Mutations of a minibinder against a Leptospira gluconate 2-dehydrogenase subunit 3 family protein

Target sequence: MENRTYRFSRKTFLRFGLVGTAALFLGGTVCIFKSSSRFIPKSLFFSDDELNTMAALAEAILPEGKNVPTYKQAEVLERLDEEFYFVDPFLSEDFKSLILVIEYLPIFQGKFSRFSRMPLDSRRSFLNSLADTNSDLIRAVWANLRMPIYLVYYGHPSTFHMISYEGPFGNPPEKLSESRIYYKKMIGGTDVG

Starting binder: DLREELLRLRDDDPDAFLSEALYYFFFDDNDEFFDLFQSFPFPDDEEIPELIKEIFDFLSKNR

None of these binders was made or assayed, so all structures and effects on binding are predictions.

1. L9M/L18K lowered predicted affinity relative to the starting binder, which remained the parent. Binder Leu9 in helix 1 had only grazed target Ser177, whereas Leu18 in helix 2 had packed against target Arg79, Glu83, Leu151 and Val152. The mutant could not be placed reliably, but a charged lysine would plausibly suit this partly hydrophobic site poorly.

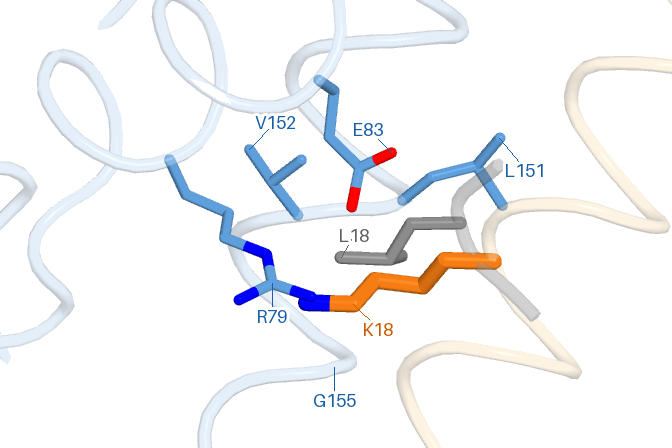
L18K near target Arg79, Glu83, Leu151 and Val152, with the old side chain gray, the new one orange and target residues blue. The close-ups each come from a single predicted structure, whose polar contacts are dashed; the description keeps to bonds found in a majority of the models.

2. Predicted affinity fell with D15R/P43A/K53I, and the binding mode became uncertain. The binder's loop residue Asp15 had formed salt bridges with target Arg79 and Arg180, which an arginine might repel. Binder Pro43, in another loop, had contacted target Arg146, and Lys53 in helix 4 had hydrogen-bonded to the backbone of target Ile163. The three effects could not be separated.

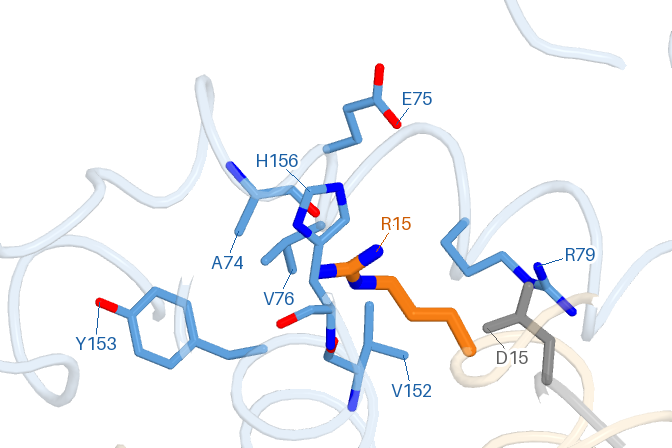
D15R near target Glu75, Arg79 and His156, with the mutant laid onto the parent's pose.

3. F17L/F34P/F42Y left predicted affinity about the same, and the parent was kept. In binder helix 3, Tyr42 still packed on target Arg139 and Trp142, exchanged Ala131 for Tyr6 and Ala143, and added a hydrogen bond to the Arg139 backbone. Losses elsewhere may have offset this. Binder Leu17 in helix 2 no longer packed on target Pro168 and Phe169, and Pro34 lacked the phenylalanine's contact with target Arg7.

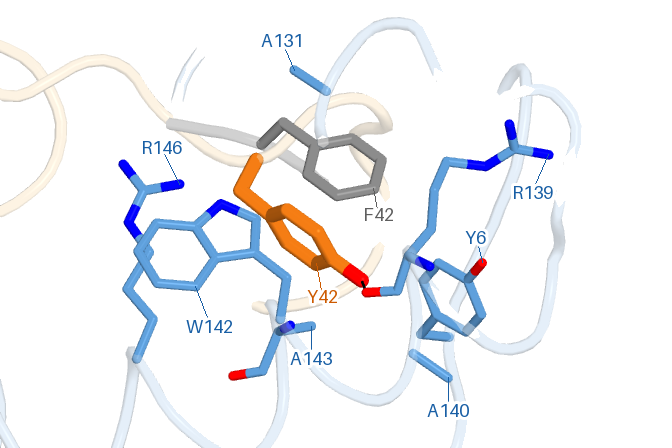
F42Y among target Tyr6, Arg139, Trp142 and Ala143.

4. For F25M/P43Q/F56W, predicted affinity was lower and no dependable pose emerged. Binder Phe25 in helix 2 had rested on target Met147, and Pro43 on target Arg146. Binder Phe56 in helix 4 had been surrounded by target Leu151, Tyr154, Gly155, Tyr165 and Pro168. Tryptophan may have been too bulky for that site, although it was not tried alone.

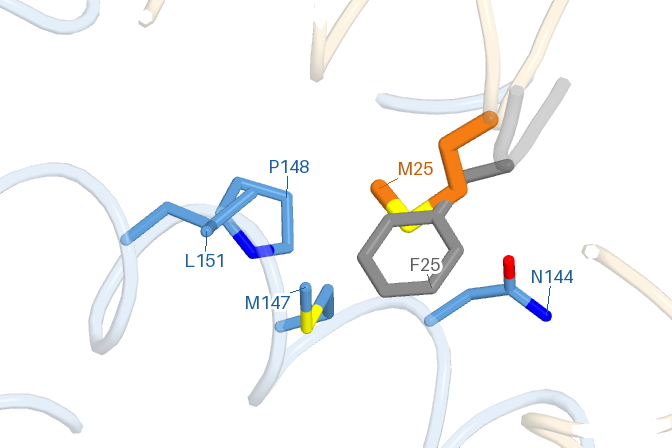
F25M beside target Asn144, Met147, Pro148 and Leu151.

5. L22H/P49R reduced predicted affinity. Binder Leu22 in helix 2 had packed against target Glu83, Phe84 and Pro148, and Pro49 in helix 4 against target Ile163. Both mutations put polar groups into packing contacts, a possible cost, but the mutant's placement was too uncertain to show what they did.

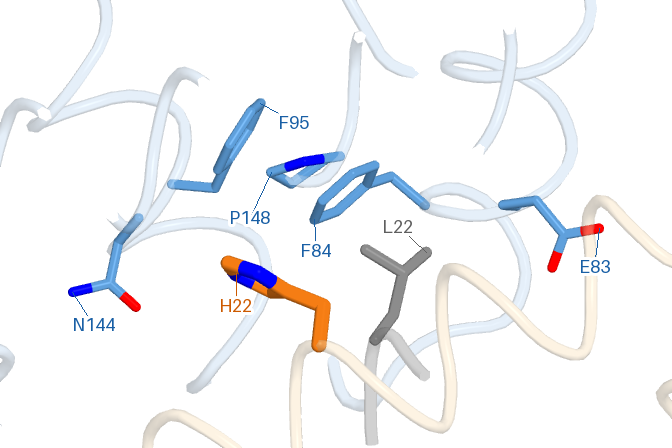
L22H near target Glu83, Phe84 and Pro148, with the mutant superposed on the parent's pose.

6. Predicted affinity was lower for L22I/R63N, which lacked a well-defined binding mode. The binder's terminal Arg63 had made only glancing contact with target Phe169, making position 22 the likelier cause. Isoleucine is as hydrophobic as leucine but branches nearer the backbone and favors helices less. Together with the histidine result, this suggested that leucine's shape mattered.

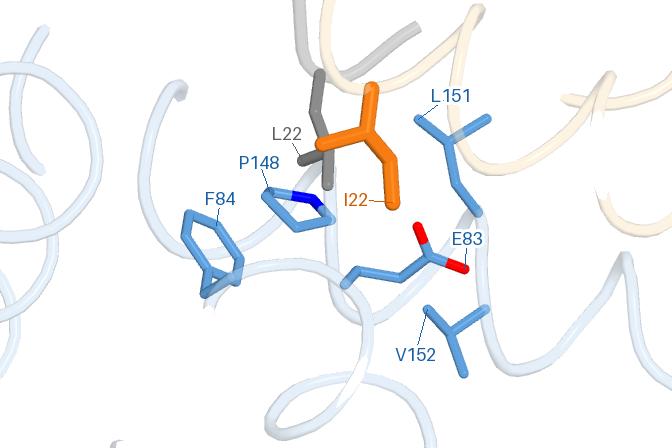
L22I beside target Glu83, Phe84, Pro148 and Leu151.

7. With R10Y/S19D, predicted affinity dropped and the pose was unresolved. Binder Arg10 in helix 1 had formed a salt bridge with target Glu83 and a hydrogen bond with Ser179, while lying close to the like-charged Arg79. Binder Ser19 in helix 2 had also hydrogen-bonded to target Glu83. An aspartate there would set two carboxylates side by side, which may have been unfavorable.

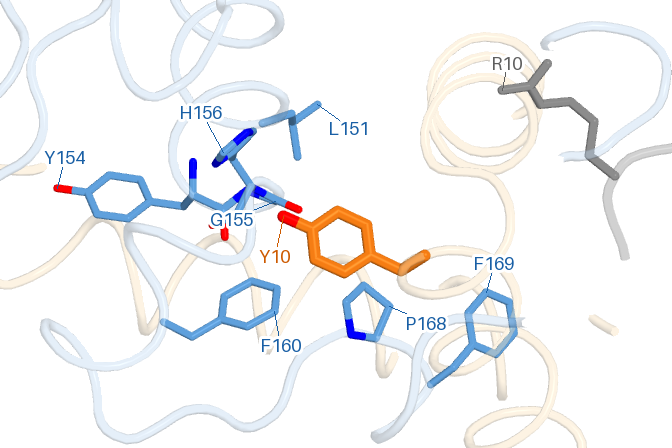
R10Y near target Tyr154, His156, Pro168 and Phe169, with the mutant laid onto the parent's pose.

8. D12L/A21W/F56D gave lower predicted affinity and could not be positioned with confidence. Binder Asp12 in helix 1 had hardly reached target Pro173, while Ala21 in helix 2 had sat against target Leu151, perhaps without room for tryptophan. Aspartate at binder position 56 replaced a ring with a charge in a site lined by target Leu151, Tyr154 and Tyr165, probably a poor match.

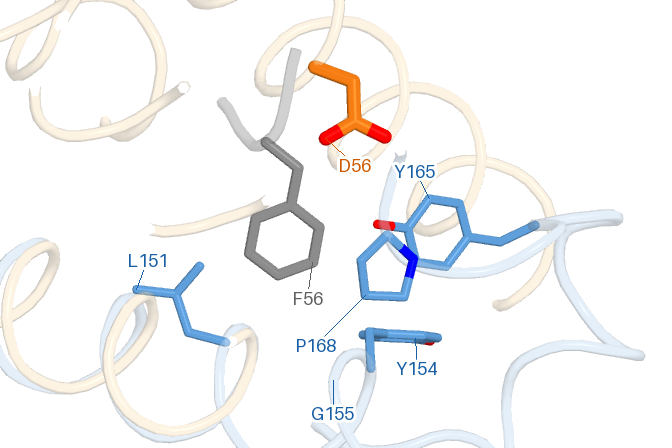
F56D among target Leu151, Tyr154, Tyr165 and Pro168.

9. Predicted affinity declined with P14M/P49V, leaving the starting binder as the parent. Binder Pro14, in the loop after helix 1, had packed on target Phe169 and Pro173, and Pro49 on target Ile163. Both replacements were nonpolar, so the loss of proline's backbone restraint may have mattered. No trustworthy pose was available to check this.

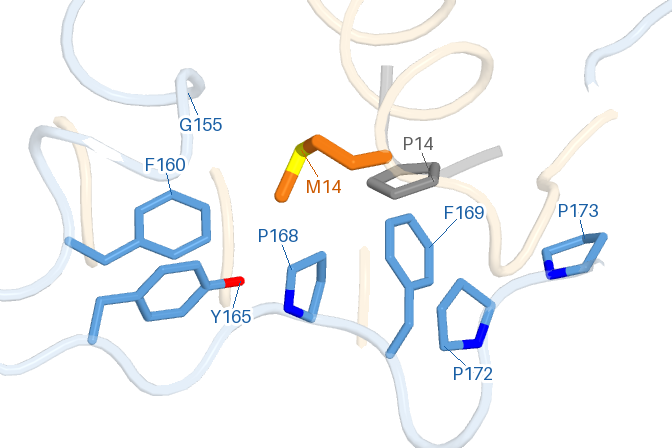
P14M near target Pro168, Phe169 and Pro173.

10. L6F/R10S/S60D raised predicted affinity and became the parent. In a shifted pose, Phe6 in binder helix 1 packed on target Val87 and Leu91, where leucine had made no lasting contact. Binder Ser10 gave up the salt bridge to target Glu83 but also removed a positive charge from beside target Arg79. In helix 4, Ser60 had only brushed target Pro168, whereas Asp60 packed on Pro168 and Phe169 and hydrogen-bonded to Tyr165 and the Phe169 backbone. Any of the three could have contributed.

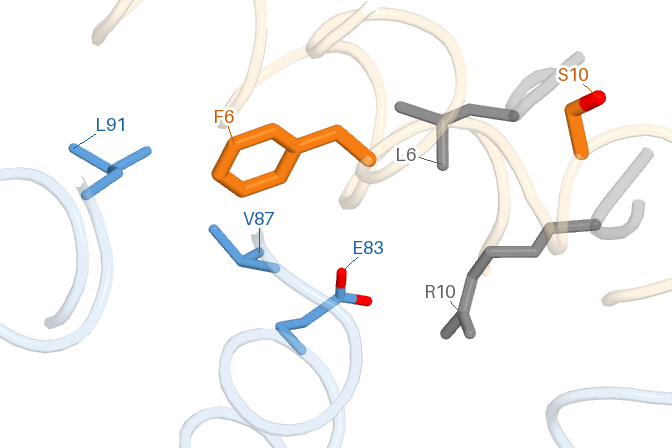
L6F and R10S with target Glu83, Val87 and Leu91, the old binder laid onto the new pose.

11. Predicted affinity rose with D15Q/P41M, and both mutations were carried forward. Binder Pro41 in helix 3 had no persistent contact in the parent, but the longer, nonpolar Met41 reached target Phe8, Ala140 and Ala143. Binder Gln15 lost the salt bridges to target Arg79 and Arg180, kept a backbone hydrogen bond to Arg79, and packed on Pro157 and Pro168. An acid was therefore not essential at position 15. The pose moved again, bringing binder Leu9 against target Glu82, Glu83 and Phe86.

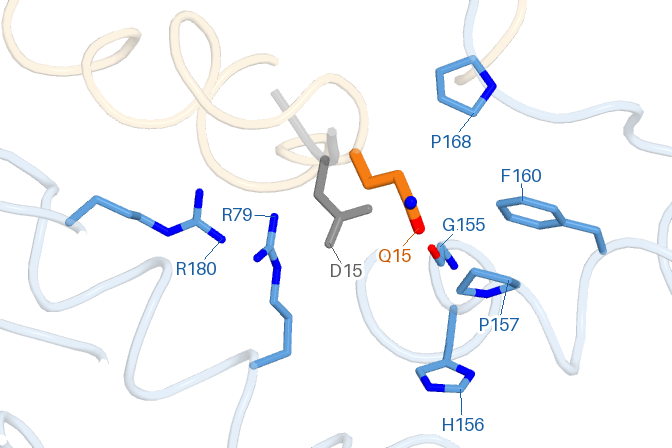
D15Q near target Arg79, Pro157, Pro168 and Arg180.

12. F33K/Q38E, both in binder helix 3, lowered predicted affinity sharply. Glu38 formed a salt bridge with target Arg7, where glutamine had only skimmed target Thr5 and Tyr6. Neither residue at binder position 33 held a contact with the target, so these local changes did not explain the fall. The pose shifted, and binder Phe6 and Pro14 left target Leu91 and Pro168, respectively. Phe33 may have supported the binder's own fold.

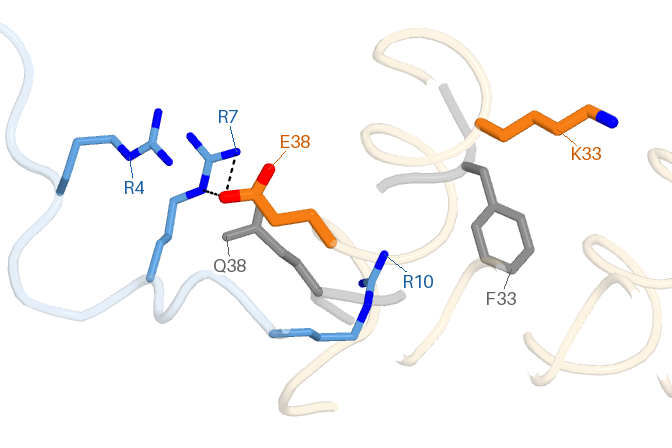
Q38E and F33K with target Arg4, Arg7 and Arg10, the old binder laid onto the new pose.

13. Predicted affinity was lower for D12T/F26L, and the binder changed position. In the parent, binder Asp12 had packed on target Leu176, Ser177 and Arg180 and hydrogen-bonded to the side chain and backbone of Ser177. Thr12 made only marginal contacts, with target Pro168, Pro172 and Pro173. In helix 2, binder Phe26 had packed on target Phe13 and Leu91, but the smaller leucine scarcely reached Leu91. Either loss could have accounted for the decline.

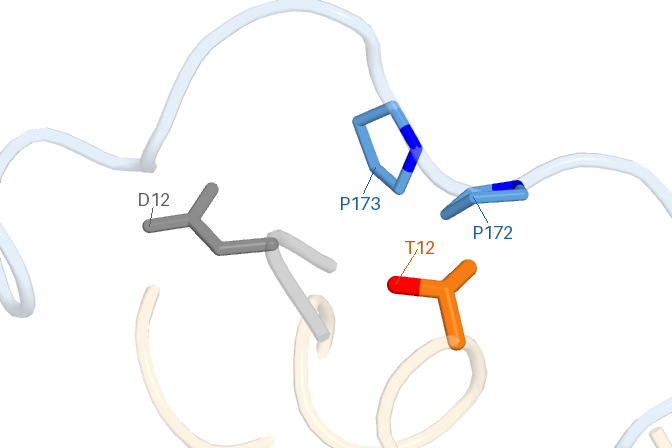
D12T near target Pro172 and Pro173, with the old binder laid onto the new pose.

14. F17R/P43V had higher predicted affinity and replaced the parent. Binder Arg17 traded the phenylalanine's packing on target Gly155, Tyr165 and Pro168 for a hydrogen bond to Tyr165. Binder Val43 made a backbone hydrogen bond to target Arg146, which Pro43 had by then only grazed. Binder Leu18 and Phe37 gained packing on target Leu151, and Met41 a backbone hydrogen bond to target Arg139. The benefit may thus have been spread across the interface.

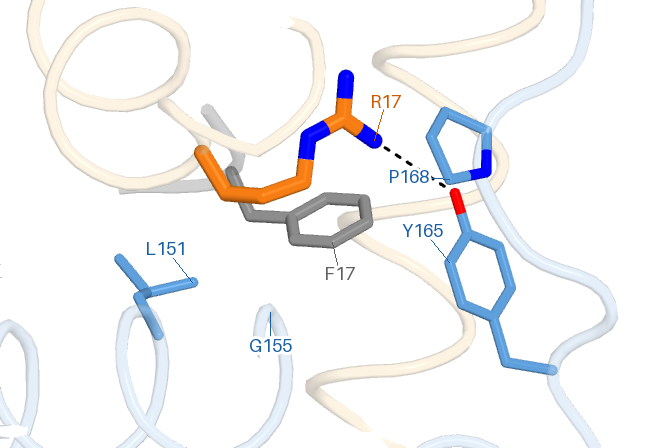
F17R beside target Leu151, Gly155, Tyr165 and Pro168.

15. With F25Y/I48F, predicted affinity fell steeply. Binder Tyr25 kept the phenylalanine's packing on target Phe13 and its backbone hydrogen bond to target Arg10. In helix 4, binder Phe48 packed on target Tyr150, as isoleucine had, and also on Arg146. These contacts offered no clear reason for the fall. Elsewhere, binder Phe40 lost target Tyr150, possibly through crowding by the new ring, and binder Asp13 lost its salt bridge to target Arg79.

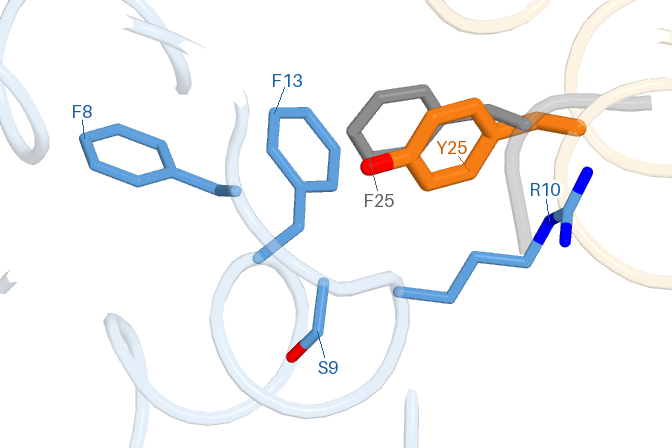
F25Y beside target Phe8, Ser9, Arg10 and Phe13.

16. Predicted affinity was much lower for D31Y/D60F. In binder helix 3, Tyr31 packed on target Arg7, where aspartate had lightly touched target Arg10. Binder Phe60 packed on target Pro168 and Phe169 but could not form Asp60's hydrogen bond to Tyr165. Binder Arg17 also lost its bond to that tyrosine. The added aromatic packing apparently did not compensate for these polar contacts, although neither mutation was isolated.

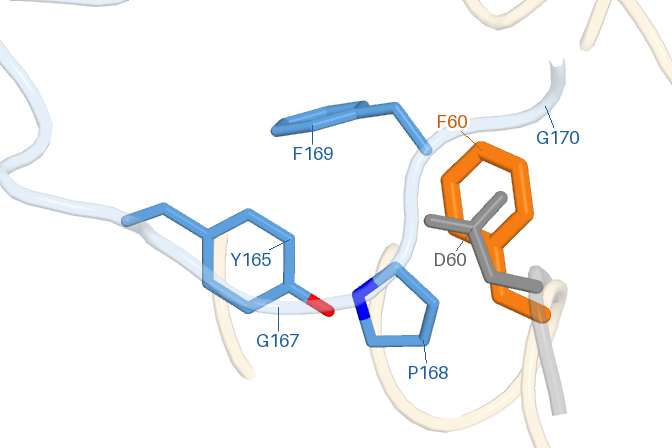
D60F near target Tyr165, Pro168 and Phe169.

17. F6M/A21L caused a large drop in predicted affinity. By this stage binder Phe6 had no stable contact with the target, and methionine made none either. Binder Leu21 packed on target Leu151, which alanine had barely reached, while binder Leu18 and Phe37 lost that residue and Asp45 lost its hydrogen bond to target Tyr150. As with tryptophan earlier, a larger side chain at position 21 may have crowded its neighbors.

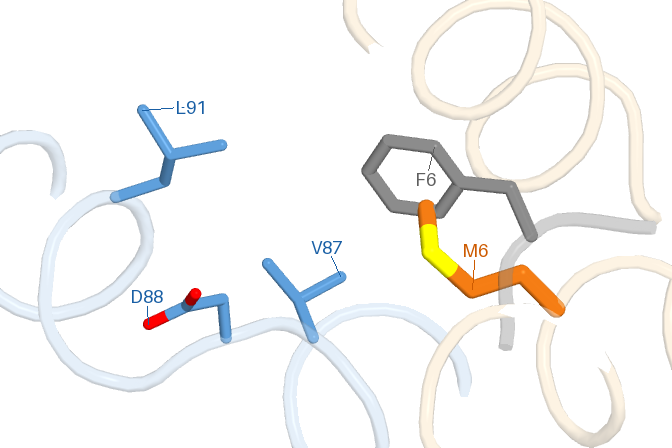
F6M near target Val87, Asp88 and Leu91.

The best design overall was mutant 14, which carried L6F/R10S/D15Q/F17R/P41M/P43V/S60D. Its predicted affinity was far higher than that of the starting binder, and its interface was modelled with confidence.

Final binder: DLREEFLRLSDDDPQARLSEALYYFFFDDNDEFFDLFQSFMFVDDEEIPELIKEIFDFLDKNR

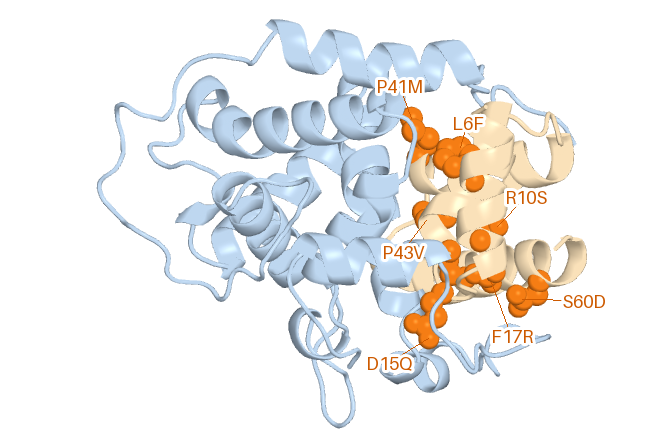
The final complex, with the target pale blue, the binder pale orange and side chains that differ from the start as orange spheres.

The predictions favored nonpolar coverage of the target helix bearing Met147, Tyr150, Leu151 and Tyr154, supplied by binder Leu18, Phe37, Phe40, Ile48, Ile52 and Phe56. Binder Phe25 and Phe26 covered target Phe13, Leu14 and Leu91, while the long, flexible Met41 reached target Phe8, Phe13, Ala140 and Ala143.

Around this core, the predictions favored acids facing the target's arginines: binder Asp13 with Arg79 and Arg180, Asp29 with Arg10, Asp35 with Arg7, and Asp45 with Arg146. They also favored hydrogen-bonding side chains at binder Arg17 and Asp60 for target Tyr165, and at Ser19 for target Glu83. Neutral Gln15 and a backbone bond from Val43 to target Arg146 also featured in the best design.

Changes to avoid, inferred only from combined mutations, included charges at binder positions 18 and 56, a positive charge at 15, an acid at 19, added bulk at 21, 48 or 56, a smaller side chain at 26, and replacement of Asp12, Leu22, Phe25 or Asp60. An extra salt bridge or aromatic contact did not ensure higher predicted affinity when established contacts were lost.